The starting design is a 63-residue minibinder modelled against a phage virion morphogenesis family protein. Its first strand pairs with a target strand, while its two helices and second strand rest against the target's helices. All structures and binding effects here are computed, not measured.

Target, possibly one domain of the protein: MSASIETNAIALAAKFGTYPSLIKQGLSDGLDESADFGVRTMKTAHNPFSKSGKTLRSIKSITTDEFSRSIGPMTDSLVPLFLEKGTKPHIIMGNPYLSFDGKKGKVILGWKLKNGTKPGIVYHPGTTPRPFVEPARNTLKVMFPRIMATYVKNAIK

Starting binder: MKKKKKKKYKLRIRAGPTLERIELLIKVVDADLAADDDDDEELKELRKRFYKENSDSVDFESN

Each variant mutates the incumbent, the best binder so far, which is initially the starting design.

Binder Ile13, on the first strand, pairs its backbone with target Arg69 and nestles against target Leu31, Ser34, Ile71 and Phe144. Does p.Ile13Glu strengthen or weaken the complex? It is predicted to weaken it greatly. No reliable binding pose emerges, probably because burying a carboxylate in this largely hydrophobic pocket is costly.

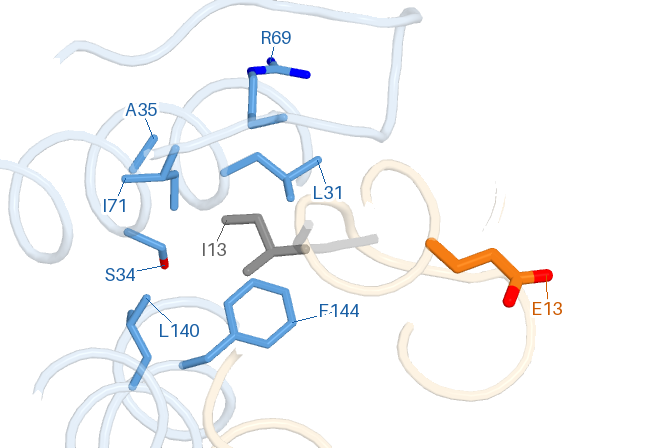
The p.Ile13Glu variant is overlaid on the earlier pose, with the old side chain gray, the new one orange and target residues, including Leu31, Ile71 and Phe144, blue. Throughout, dashed lines are the polar contacts of just the one model drawn; the text counts only contacts that most of the models share.

Binder Glu61, in the final loop, hydrogen-bonds to target Ser70. How does p.Glu61Leu compare with the incumbent? It probably underperforms, and its placement becomes uncertain. Leucine's side chain cannot form that hydrogen bond, which may explain the setback.

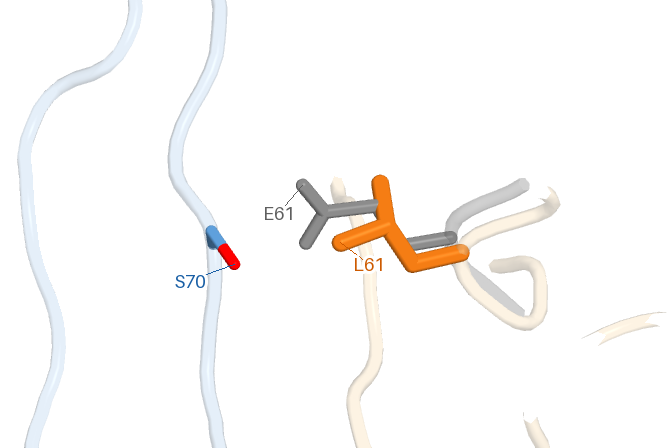
Binder p.Glu61Leu is shown with target Ser70.

On the binder's first strand, Arg12 grazes target Arg69 and Arg14 leans on target Ser68. Would p.Arg12His with p.Arg14Leu hurt binding? Yes, the pair is predicted to hurt badly, leaving no convincing pose. Long polar side chains may suit this face of the paired strands, but these light contacts hardly explain so large a loss, and neither mutation is tested alone.

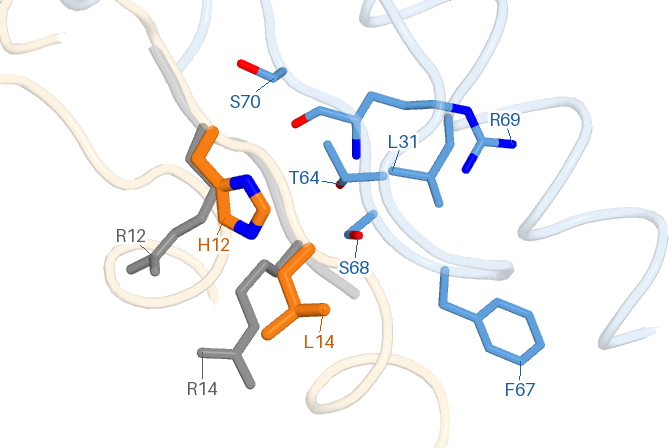
Binder p.Arg12His and p.Arg14Leu appear with target residues including Phe67, Ser68, Arg69 and Ser70.

Binder Asp59, on the second strand, forms a salt bridge with target Arg137. Is p.Asp59Thr affinity-enhancing, affinity-reducing or neutral? It is predicted to be neutral, so the incumbent stays. Threonine only brushes Arg137, but the backbone of binder Val58 gains a hydrogen bond to that arginine, perhaps offsetting the lost charge pair.

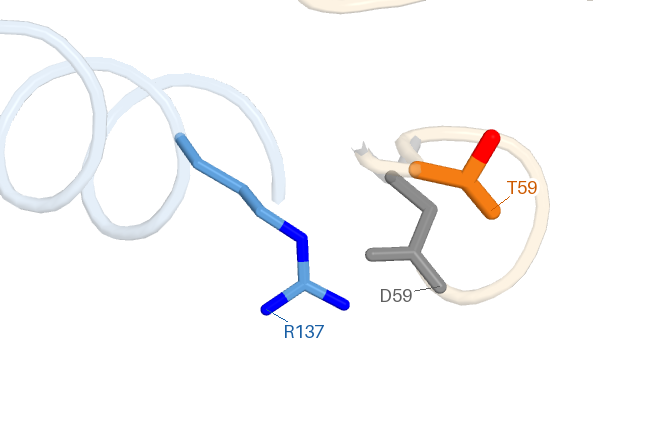
Binder p.Asp59Thr is shown with target Arg137.

Binder Tyr51, on the second helix, rests on target Pro145, while Asp56 and Ser57 in the following loop skim target Lys141 and Phe144, respectively. Is a variant with p.Tyr51Gln, p.Asp56Thr and p.Ser57Gly at least as good as the incumbent? No, it is expected to fall short, and it has no dependable pose. Losing an aromatic ring against proline could matter, as could loosening the loop with glycine.

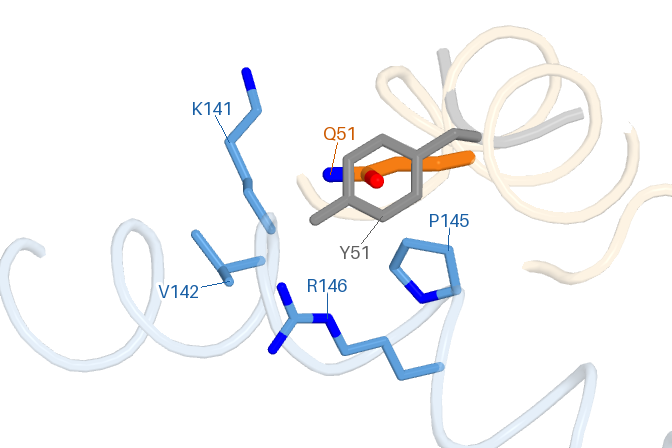
Binder p.Tyr51Gln appears with target Lys141, Val142, Pro145 and Arg146.

Binder Lys10, just before the first strand, lies against target Ile71, Gly72 and Met74, and Asp30 on the binder's first helix scarcely reaches target Ile156. Do p.Lys10Arg and p.Asp30Thr strengthen or weaken the complex? They strengthen it in the prediction, and both are carried forward. Arg10 keeps the Gly72 and Met74 contacts and hydrogen-bonds to the backbone of target Pro73, while Thr30 only grazes target Tyr19. Arginine's reach and extra donors offer a plausible reason, though either mutation could contribute.

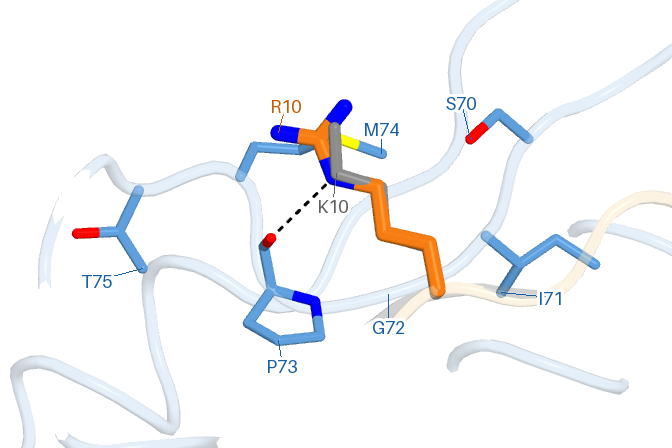
Binder p.Lys10Arg is shown with the target stretch from Ser70 to Thr75.

Binder Leu33, on the first helix, contacts target Ile156 and Lys157, and binder Ser57 lightly meets target Phe144. How does p.Leu33Met with p.Ser57Val fare against the incumbent? It probably underperforms by a wide margin, and cannot be placed with confidence. Flexible methionine may fit less snugly, or branched valine may strain the loop; the two effects cannot be separated.

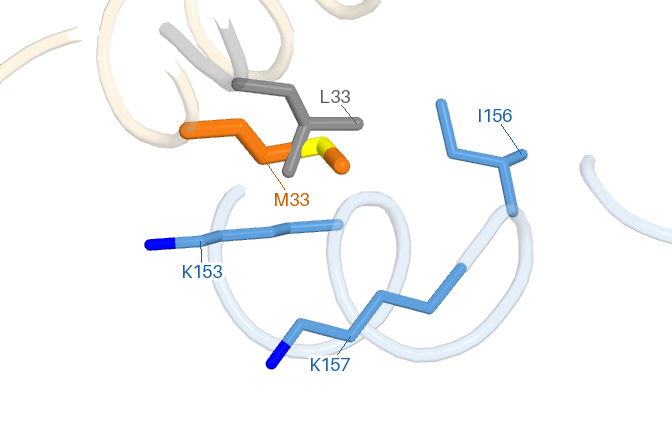
Binder p.Leu33Met appears with target Lys153, Ile156 and Lys157.

Binder Asp56 is in marginal contact with target Lys141, and binder Glu61 still bonds to target Ser70. Would the loop mutations p.Asp56Tyr and p.Glu61Tyr hurt how the binder sticks? Yes, they are predicted to hurt severely, and no trustworthy pose results. Both trade an acid for a bulky ring. The result agrees with the earlier cost of replacing Glu61, although position 56 may share the blame.

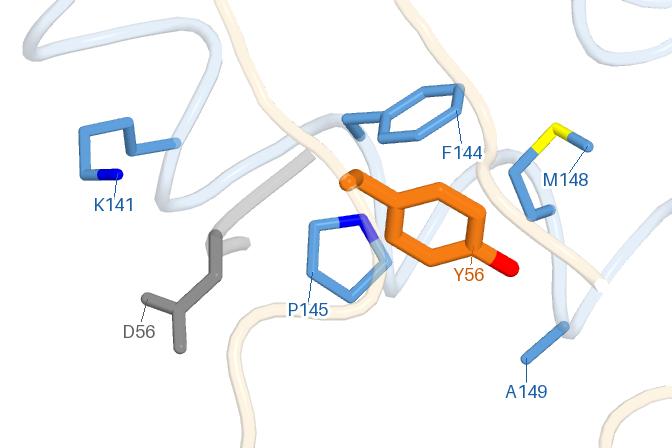
Binder p.Asp56Tyr is overlaid on the earlier pose, with target residues including Lys141, Phe144 and Pro145.

Binder Pro17, in the loop after the first strand, sits against target Phe67. Should p.Pro17Thr be classed as enhancing affinity, reducing it or neutral? It is computed to enhance affinity and joins the incumbent. Threonine itself hardly meets Phe67, but binder Ile13, Arg14 and Leu33 gain contacts with target Leu140, Ser68 and Lys153, respectively, as some first-helix contacts lapse. Removing proline's backbone constraint may let neighbouring segments settle better.

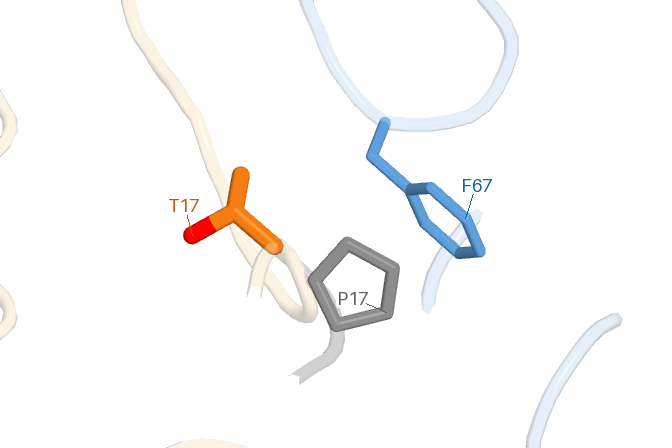
Binder p.Pro17Thr is shown with target Phe67, the old binder superimposed on the new pose.

Binder Lys6, in the opening loop, now touches target Asp76. Phe50, on the binder's second helix, meets target Pro145 and Ala149, and Phe60, on its second strand, covers target Val133, Glu134 and Arg137. Does combining p.Lys6Gly, p.Phe50Tyr and p.Phe60Tyr clear the incumbent's bar? Yes, it is predicted to surpass it, and all three are kept.

Tyr50 hydrogen-bonds to the backbone of target Pro145 and Tyr60 to target Glu134, while Gly6 merely skims target Leu78. Binder Asp32 also gains a salt bridge with target Lys153. Adding hydroxyls while retaining the rings may help, but no single mutation can take the credit.

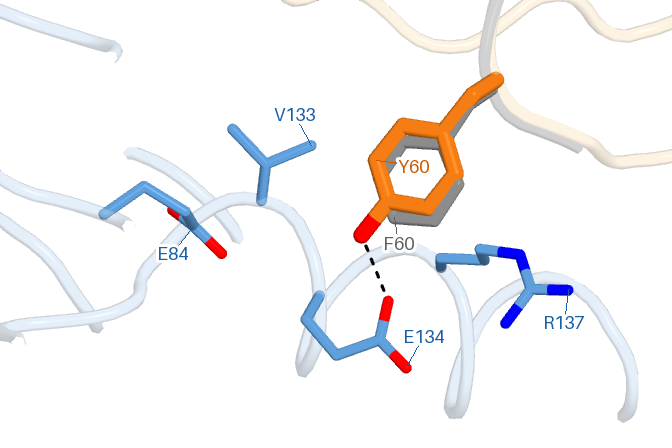
Binder p.Phe60Tyr appears with target Glu84, Val133, Glu134 and Arg137.

Binder Tyr9, in the opening loop, spreads over target Leu81, Glu84, Lys85 and Val133. The backbone of binder Ser55 bonds to target Lys141, and binder Asp59 pairs with target Arg137. Do p.Tyr9Thr, p.Ser55Gly and p.Asp59Thr together strengthen or weaken the complex? They are expected to weaken it. Thr9 contacts target Pro73, Pro80 and Leu81, Gly55 holds no lasting contact, and Thr59 only brushes Arg137. Since p.Asp59Thr alone is neutral in the starting design, the lost ring or the looser loop seems the likelier cause.

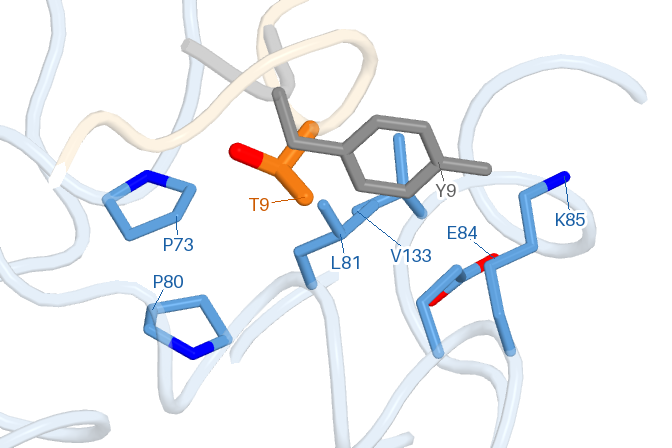
Binder p.Tyr9Thr is shown with target Pro73, Pro80, Leu81, Glu84, Lys85 and Val133.

On the binder's second strand, Val58 fits against target Leu140, Lys141 and Phe144, while Tyr60 lies on target Val133 and Arg137 and bonds to Glu134. How does p.Val58Ile with p.Tyr60Phe measure up to the incumbent? It probably underperforms. Ile58 keeps valine's partners and adds packing and a backbone hydrogen bond to target Arg137; Phe60 stays in contact but loses the Glu134 bond. The missing hydroxyl or isoleucine's shape may matter in this combination, but the contacts do not settle the cause.

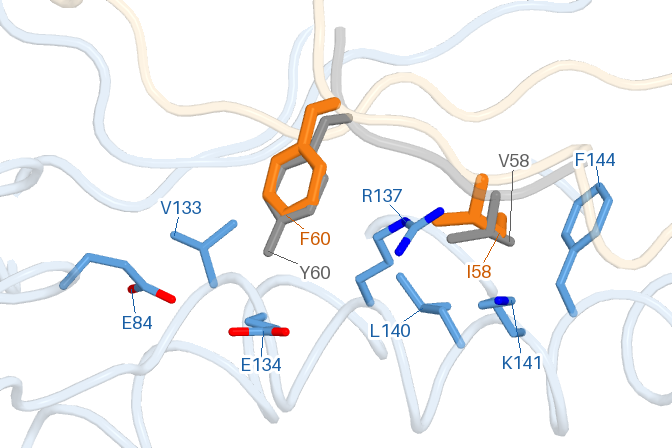
Binder p.Val58Ile and p.Tyr60Phe appear with target residues including Glu134, Arg137, Leu140 and Phe144.

Binder Leu11, on the first strand, pairs its backbone with target Ile71 and tucks among target Met42, Val133, Ala136 and Arg137. Would p.Leu11Met hurt binding? Yes, it is predicted to hurt. Methionine gives up Val133 while adding packing against target Gly38, Ile71 and Leu140, and binder Tyr60 loses its bond to target Glu134. Leucine's branched shape probably suits the pocket better, even though methionine reaches further.

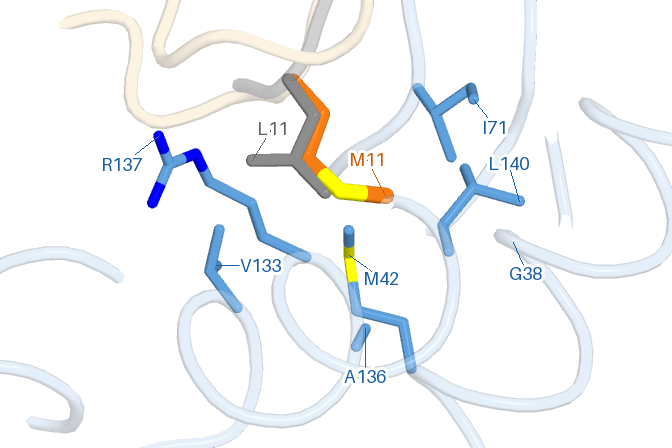
Binder p.Leu11Met is shown with target residues including Gly38, Met42, Ile71, Val133 and Leu140.

Binder Thr30, on the first helix, now sits at the fringe of target Ile156. Is p.Thr30Lys affinity-enhancing, affinity-reducing or neutral? It is modelled as neutral and is not adopted. Lysine only grazes target Tyr19, suggesting that this peripheral position has room for a long, charged side chain.

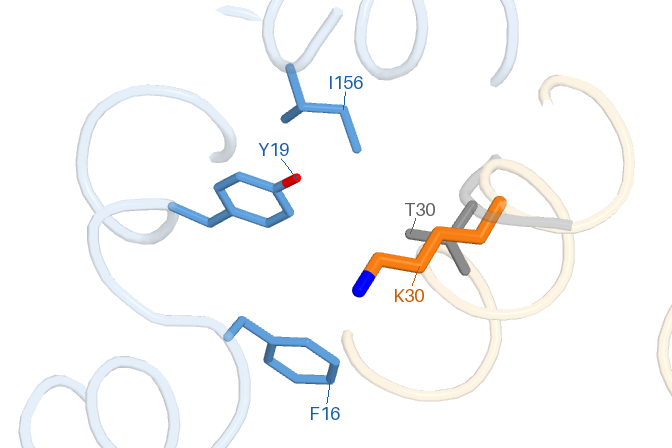
Binder p.Thr30Lys appears with target Phe16, Tyr19 and Ile156.

Binder Val29, on the first helix, meets target Ala149, Val152, Lys153 and Ile156. Binder Val58 contacts target Leu140, Lys141 and Phe144, and binder Tyr60 engages target Val133, Glu134 and Arg137. Is a variant with p.Val29Glu, p.Val58Phe and p.Tyr60Val at least as good as the incumbent? Yes, it is predicted to match it, though it does not replace it.

Glu29 lies against target Arg146 and Ala149. Phe58 keeps target Lys141 and Phe144 and adds a backbone bond to Arg137, while Val60 retains only target Val133. Gains may cancel losses, and the bond to Glu134 appears dispensable in this setting.

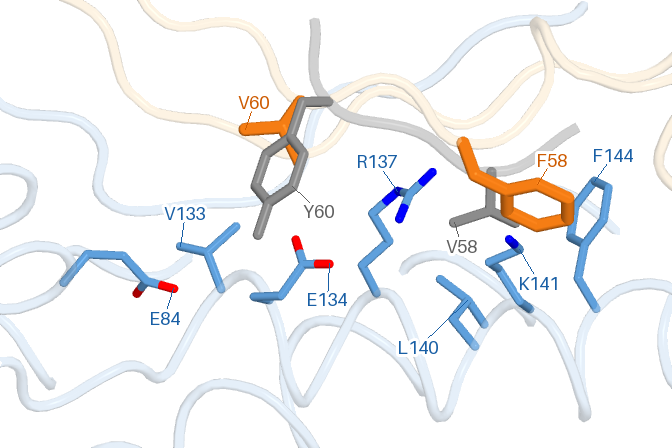
Binder p.Val58Phe and p.Tyr60Val are shown with target residues including Val133, Arg137, Lys141 and Phe144.

On the binder's first helix, Glu23 skims target Leu12 and Leu33 rests on target Lys153, Ile156 and Lys157. Binder Val58 still occupies the patch formed by target Leu140, Lys141 and Phe144. Do p.Glu23Phe, p.Leu33Gln and p.Val58Asp strengthen or weaken the complex? They sharply weaken the modelled complex. The binder shifts, Phe23 and Asp58 find no stable partners, and Gln33 scarcely reaches Lys153. Putting polar groups at two hydrophobic contact points is a likely cause, although each mutation's share is unknown.

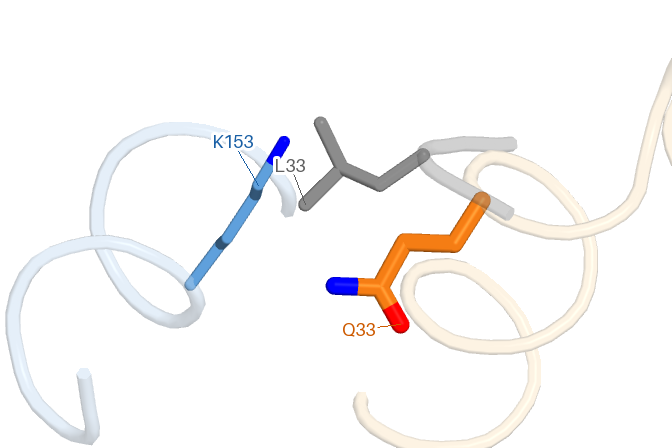
Binder p.Leu33Gln appears with target Lys153, the old binder superimposed on the new pose.

Binder Ala15, just past the first strand, touches target Leu31 and pairs its backbone with target Phe67. How does p.Ala15Gly compare with the incumbent? It probably matches it, and alanine stays. The Leu31 contact and some packing by binder Ile13 disappear, but the backbone bond survives, so the main chain seems to matter more here than the methyl group.

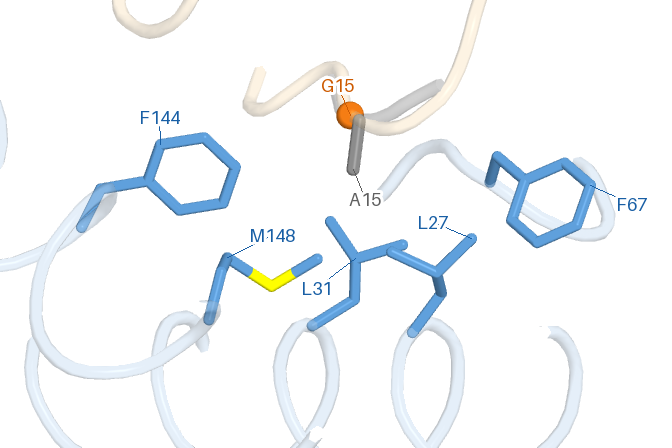
Binder p.Ala15Gly is shown with target Leu27, Leu31, Phe67, Phe144 and Met148.

Binder Tyr51, on the second helix, lies against target Pro145 and Arg146. Would p.Tyr51Arg hurt the binder's hold? Yes, it is predicted to hurt greatly. Arg51 makes no persistent target contact, and binder Leu25 and Val29 lose some of their packing along the target's helix. An aromatic face probably suits Pro145, and target Arg146 may repel another positive charge. The earlier setback involving glutamine here also fits a preference for the ring.

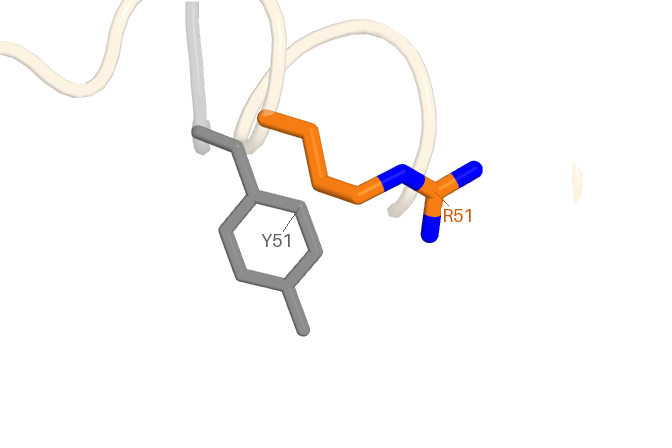
Binder p.Tyr51Arg is shown with the old binder superimposed on the new pose and no target residue near enough to draw.

The best design overall carries p.Lys6Gly, p.Lys10Arg, p.Pro17Thr, p.Asp30Thr, p.Phe50Tyr and p.Phe60Tyr. It is predicted to be far better than the start, with a confidently modelled interface.

Final binder: MKKKKGKKYRLRIRAGTTLERIELLIKVVTADLAADDDDDEELKELRKRYYKENSDSVDYESN

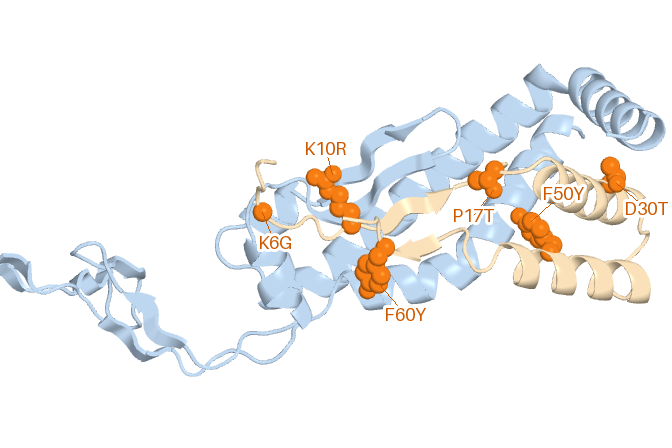
The whole final complex has the target in pale blue, the binder in pale orange and the side chains that differ from the start as orange spheres.

Against this target, the predictions favor a binder whose backbone pairs with target Phe67, Arg69 and Ile71, anchored by branched hydrophobic side chains at binder positions 11 and 13. They also favor an aromatic ring at binder position 51 against target Pro145 and glutamate at 61 for target Ser70, and they prefer threonine to proline at binder position 17. Less certainly, because the evidence comes from combined mutations, they support binder Tyr9, Arg10, Leu33, Tyr50 and Tyr60, with a hydrophobic residue such as valine at 58.

Binder positions 15, 30 and 59 tolerate the single mutations tried. The changes to avoid are charge at 13, methionine at 11, arginine at 51, loss of the acid at 61 and, more tentatively, polar replacements at 33 and 58 or removal of the arginines at 12 and 14 together.